Researcher: The target is RsmD, a 16S rRNA (guanine(966)-N(2))-methyltransferase from Mycoplasma phocimorsus.

Its sequence is: MIKIISGELRHRKLISHINKKIRPTQHRIREAIFNYLRFNENKKRFLDLFAGTGAMGIEAVSNGYEFVDFVEKGIDICNVIKQNIDLLKLKNVNLFCKDFLDYLYLTTETYSVIFIDPPYDDISAYNKSLNIIKNRSILEPEGIVIVETRRKKDINLDGYEILSEKNYGLTTIFYLTKSFNEI

The starting design, a 70-residue minibinder, is: QEYSLSELDDQFYIVTGRSISEATPEQFAEFYELAGEHRDILEDGDDDAAARDLRRKLIAWKTRFRESQQ

Backbone model:
């Protein structure tokens, strides 16, 4: 059972029946992320790039982000996100049922926070998303990219500064910002 | 490579927040050419300079499109 942990939607339950390879963000990790973000006053636009059930993006809505965009490739999983958006009567949200590469190359939006949690064994998804976000200036100045991974040694962080790195069992959470020393 | 109309509508929605049906034939033709550049980047592999240039073009086009809708 997935519940919203904090903010205006605290304790609301999500429809979370996932029968695909996409796993939901663990409650403990979602709690830790939004505790870290509690002191980030830049709450303009949040991107849940591999949304799954949408728990992370919905938590952002609950915590006062003005706009939240969800990207999810799977049609069945997108229907779950849509049901949760309708159930919770969320406003200022967009759902893009597309592959992350198509989204990242076409978006004209800029984000204050981006969450990246592809399937853990898809190293290419981590590295391509980080590279495109950096090179297309998709992250706002002083914005934060959050990466959830079990393969931290395989993640290419070139061009990013590590603000924090936290470990939760086998999972690592990177909090990144764009390096200003980049040429 | 050609995309179906459904795929082009999805791409149009990503860029504009609107349906492709809201575009004039001229606006659609302009968007189609920009989408062609996106397809070229995907097919030919990453080209960081082309990708940055496409973002600038898409933002400028979106601004003109939204102004025409007011």

How does it sit on the target?

Modeller: It has no reliable placement. Every structure and binding effect we discuss is computed, not measured.

Researcher: Take V15F in the binder's first helix, with R55K in its third. Which way does binding move?

Modeller: Downward, in the prediction. One edit adds aromatic bulk and the other keeps a positive charge, but neither design settles on the target, so contacts offer no explanation. The starting design remains the current lead.

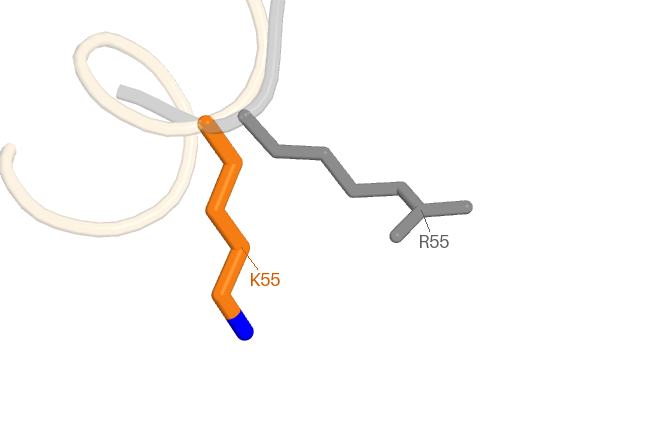
R55K, with the old binder overlaid on the new pose and no target residue near enough to draw; close-ups show old side chains in gray, new ones in orange and target residues in blue. The close-ups each come from a single predicted structure, whose polar contacts are dashed; a bond that most other predictions lack is treated as absent in the text.

Researcher: Would you expect R55L to bind less well than the current lead?

Modeller: Yes, weaker binding is expected. Leucine gives up arginine's charge and hydrogen-bond donors, though the placement is still too uncertain to say what they would meet. The arginine stays.

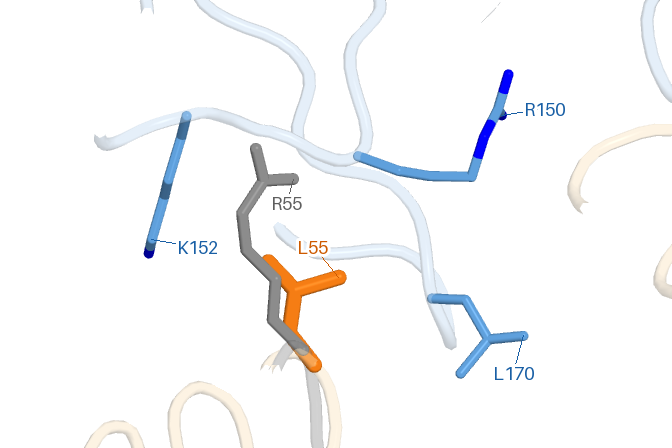
R55L, with the old binder overlaid on the new pose, beside target R150, K152 and L170.

Researcher: Does H38N, in the second helix, enhance binding?

Modeller: No, it reduces predicted binding and is dropped. A smaller amide replaces the ring, and again there is no dependable interface to interpret.

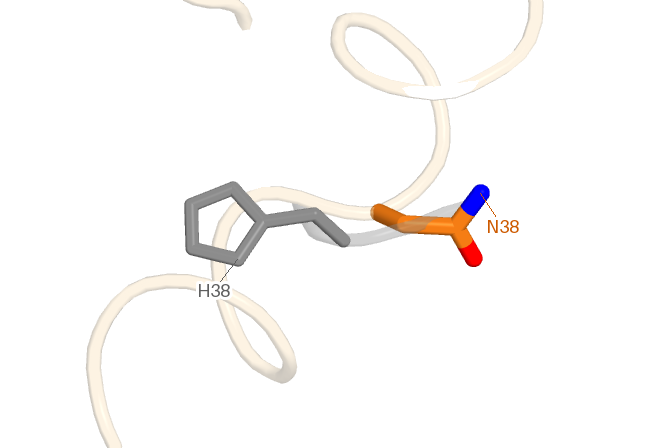
H38N, with the old binder overlaid on the new pose and no target residue within drawing range.

Researcher: In which direction do D48E and L54Y, both in the third helix, take binding?

Modeller: Predicted binding deteriorates, so neither is kept. The acid gets longer and the leucine becomes a bulky aromatic, but the mutant is still unplaced and I can't separate their effects.

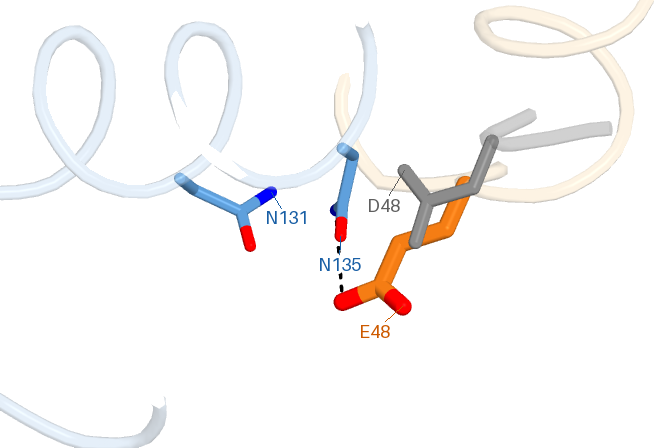
D48E with target N131 and N135.

Researcher: Should R52G with K62Q bind less well?

Modeller: Yes, the prediction is weaker, and both are discarded. The third helix loses two positive charges and gains a glycine, which generally destabilizes helices. Without a trustworthy pose, those are only possible causes.

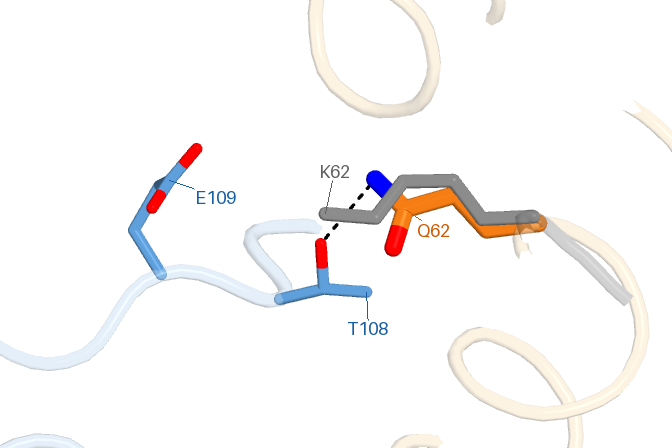
K62Q with target T108 and E109.

Researcher: Does L42I, in the second helix, strengthen binding?

Modeller: Yes, it enhances predicted binding, and the binder now takes a definite position. I42 rests against the target's L101 and Y105, a hydrophobic patch on a helix. Isoleucine branches closer to the backbone than leucine, so I infer that shape matters here. This mutant becomes the current lead.

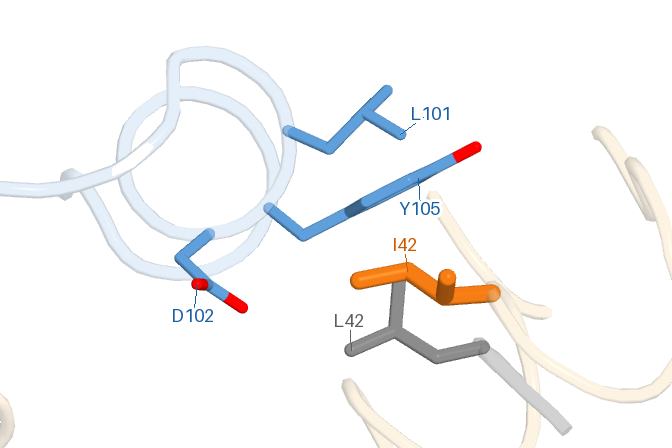
L42I with target L101, D102 and Y105.

Researcher: Which way does V15A shift things?

Modeller: Sharply downward for predicted binding. In the current lead, V15 lies against target L106 and makes a backbone hydrogen bond to T108. With alanine, the whole pose becomes uncertain. A lone methyl group probably covers too little of L106 to hold this helix in place, so valine stays.

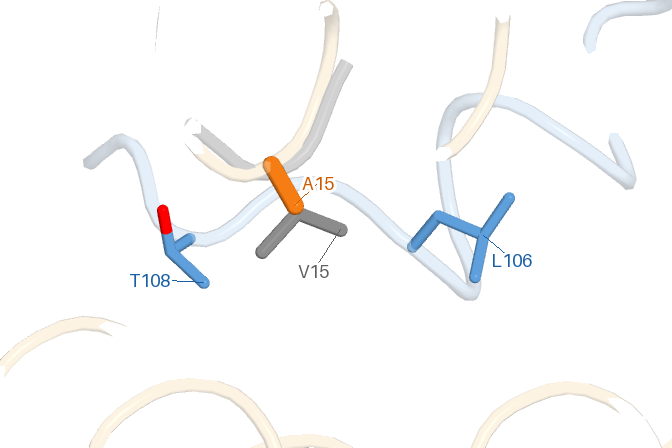
V15A, overlaid on the earlier design's pose, with target L106 and T108.

Researcher: Would you anticipate weaker binding from Y3L, Q11Y and Y13R together?

Modeller: No, I'd anticipate much better binding. Position 3, in a loop, has no lasting target contact either way. In the first helix, Q11 touches only target L106, whereas Y11 lies against K98, D102 and L106 and hydrogen-bonds to D102. Y13 hydrogen-bonds to target N94 and leans on F96, while R13 only grazes F96.

Elsewhere, binder D10 gains a salt bridge to K98. The V15 backbone bond to T108 goes, as do the contacts of H38 with Y105 and I42 with L101. Tyrosine's broad ring and hydroxyl plausibly suit the mixed greasy and charged surface facing position 11, but no edit is tested alone. All three carry forward.

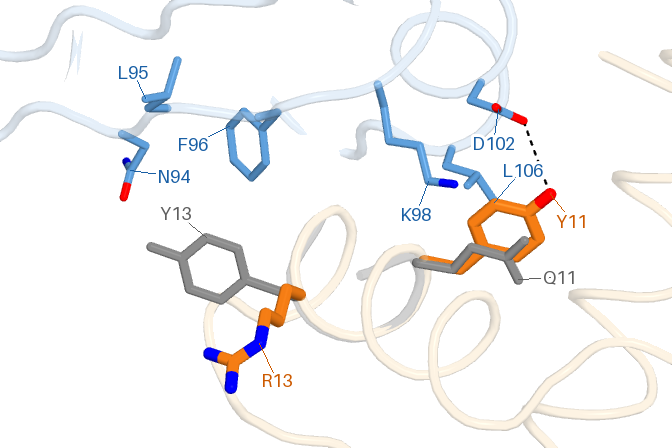
Q11Y and Y13R with target N94, L95, F96, K98, D102 and L106.

Researcher: Does combining V15E, L54Y and I59H enhance binding?

Modeller: No, it greatly reduces predicted binding, and the pose is no longer reliable. In the current lead, V15 contacts target L106, L54 brushes Y105 and R136, and I59 rests on T108. All three hydrophobic side chains become more polar. A charge beside L106 looks costly, but any of the edits could contribute, and none is kept.

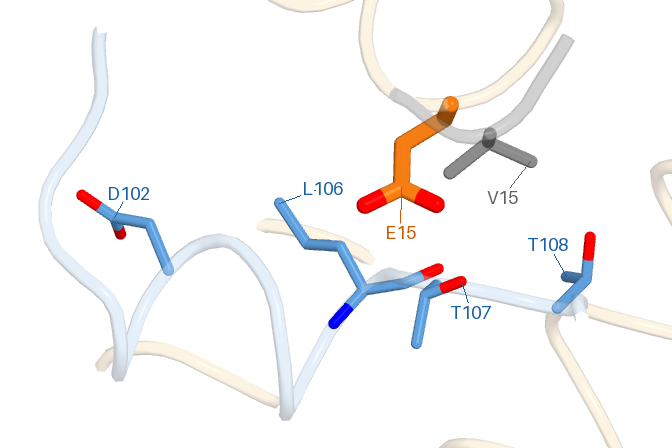
V15E, overlaid on the earlier design's pose, with target D102, L106, T107 and T108.

Researcher: What direction do you get for E33S in the second helix, plus D46N in the loop after it?

Modeller: Upward: modelled binding improves, and this is now the current lead. Neither position touches the target consistently, before or after, so contacts don't account for it. Removing two negative charges might help indirectly.

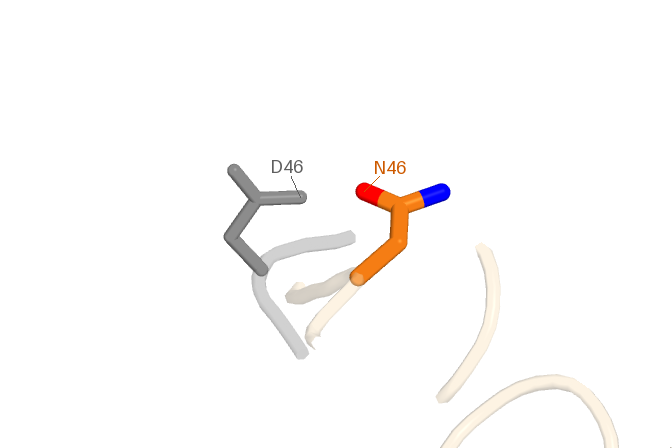
D46N, with no target residue close enough to show.

Researcher: Is D9N, in the first helix, likely to bind less well?

Modeller: Yes, weaker binding is anticipated, and it is set aside. Neither the acid nor the amide holds a target contact, but other residues shift. Binder R13 gains contact with F96 and a hydrogen bond to the L95 backbone, and H38 meets Y105. Meanwhile, binder E7 loses its salt bridge to K98, D48 its hydrogen bond to N131, and A51 its backbone bond to R136. Those losses may outweigh the gains.

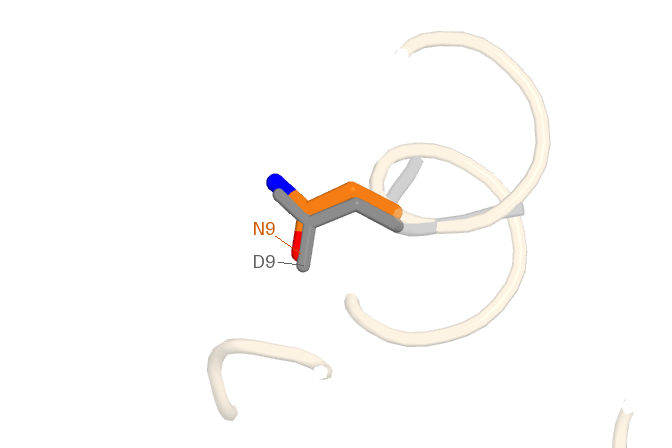
D9N, with no target residue in range.

Researcher: Does H38G improve binding?

Modeller: Yes, the prediction improves, and the edit is kept. H38 hydrogen-bonds to target D102 and presses against D102 and L106, while glycine scarcely reaches L106. The E7 salt bridge to K98 also goes. However, binder R55 gains a hydrogen bond to T110 and contact with I138. Removing the side chain may let the third helix settle better. The smaller asparagine doesn't help in the unplaced starting design, so any benefit may be specific to glycine or to this pose.

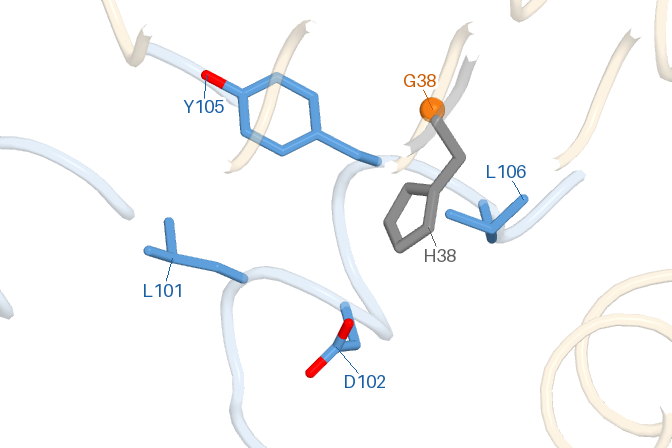
H38G with target L101, D102, Y105 and L106.

Researcher: Which way does binding go with D9N alongside D44N, in the second helix?

Modeller: Up, according to the prediction, so both join the current lead. Neither position makes a steady target contact as acid or amide, and the only contact gained is binder R13 against F96. D9N alone fares worse earlier, so the difference could come from D44N, from the G38 now present, or from the combination.

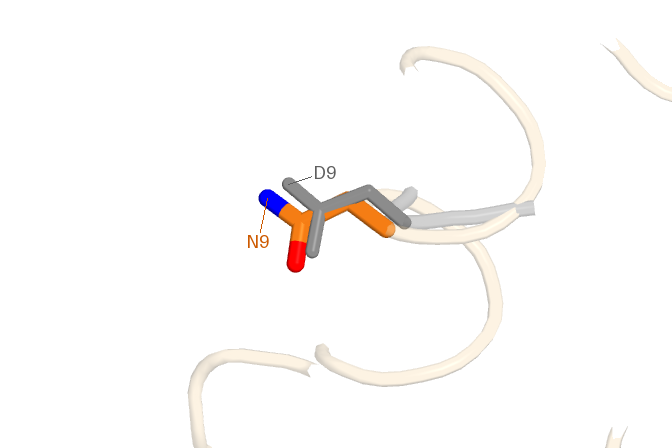
D9N, shown without target residues because none is near enough.

Researcher: Would you expect I14M, in the first helix, to bind less well?

Modeller: Yes, it is predicted to be weaker. I14 nestles among target F96, Y103, L106 and T107. Methionine keeps F96 and Y103 and reaches K98, but lets go of L106 and T107. Neighbouring V15 also loses its L106 contact and its backbone bond to T108. The compact, branched isoleucine seems to fit this hydrophobic site better than a flexible chain, and it stays.

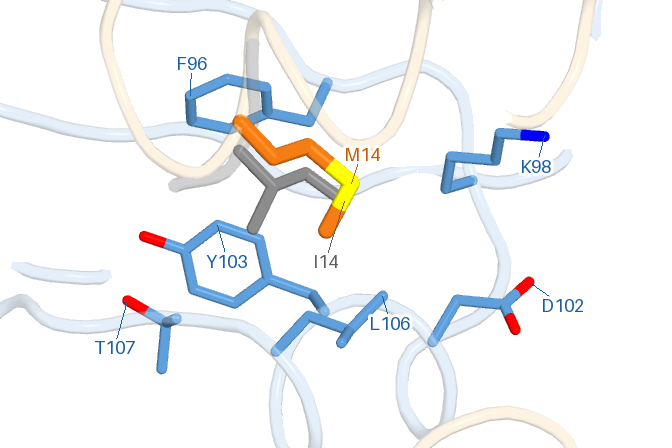
I14M with target F96, K98, D102, Y103, L106 and T107.

Researcher: Does D48E on its own enhance binding?

Modeller: No, predicted binding is essentially unaltered. Both acids hydrogen-bond to target N131 and lie against N135. Glutamate adds a backbone hydrogen bond with N135, to no clear benefit. This polar spot apparently tolerates either length, and the current lead keeps aspartate.

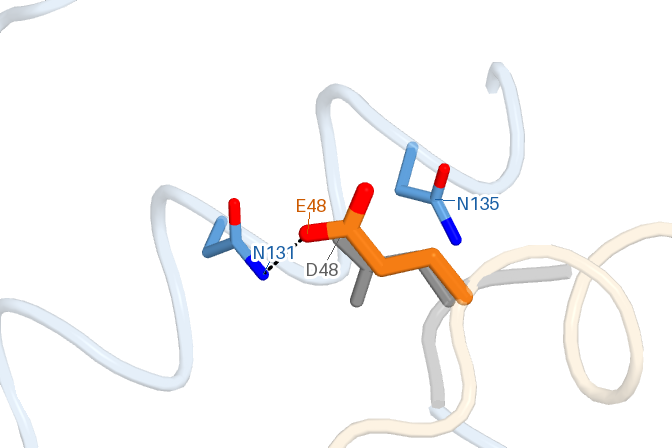
D48E with target N131 and N135.

Researcher: In what direction does E7F, in the first helix, move binding?

Modeller: Steeply downward in the prediction, so it is rejected. E7 has no stable target contact in the current lead, while F7 lands on L106. Binder I14 gains contact with K98, V15 with T108, and I42 with L106. But Y11 loses both its hydrogen bond and its packing with D102, and V15 leaves L106. The new ring appears to compete for L106 and disturb a better arrangement.

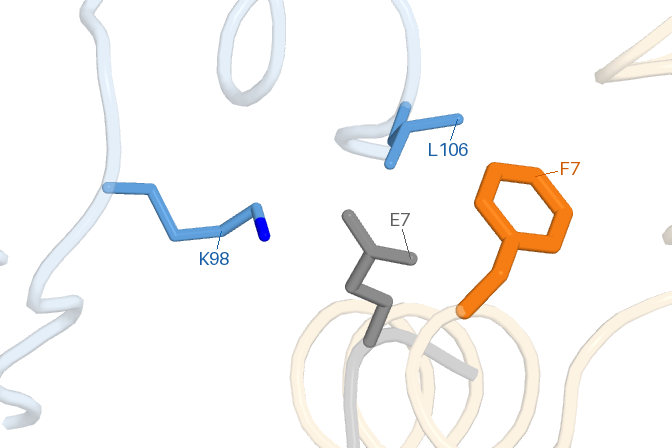
E7F with target K98 and L106.

Researcher: Which design comes out best overall?

Modeller: The one carrying Y3L, D9N, Q11Y, Y13R, E33S, H38G, L42I, D44N and D46N. It has a confidently modelled interface and is predicted to bind far better than the start.

Its sequence is: QELSLSELNDYFRIVTGRSISEATPEQFAEFYSLAGEGRDIIENGNDDAAARDLRRKLIAWKTRFRESQQ

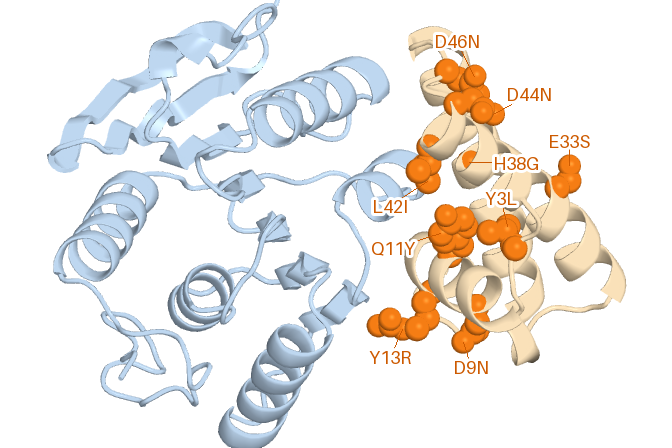
The final complex, with the target in pale blue, the binder in pale orange and side chains that differ from the start as orange spheres.

Researcher: What does this target want from a binder?

Modeller: The predictions favor a hydrophobic core around the target's Y105 and L106, with polar contacts at its edges. In the binder's first helix, branched I14 and V15 cover L106, with I14 also reaching F96 and Y103. Y11 supplies a ring and a hydrogen bond to D102, D10 pairs with K98, and R13 bonds to the L95 backbone. In the second helix, I41 and I42 cover Y105, and glycine is preferred to histidine at 38.

In the third helix, A51 meets Y105 and R136, L58 meets L106, and I59 meets T108. Either acid at 48 can bond to N131, and K62 forms a salt bridge with E109. R55 bonds to the backbone of T107, E109, R136 and S137, which suits arginine's spread of donors despite the like charge of R136 nearby. Most of this helix's contacts are not tested individually.

The predictions argue against shrinking V15, and less directly against enlarging or charging it. They also disfavor methionine at 14 and phenylalanine at 7, where new contacts come at the expense of established ones. Removing acids away from the interface can help, but the predicted effect depends on the rest of the design.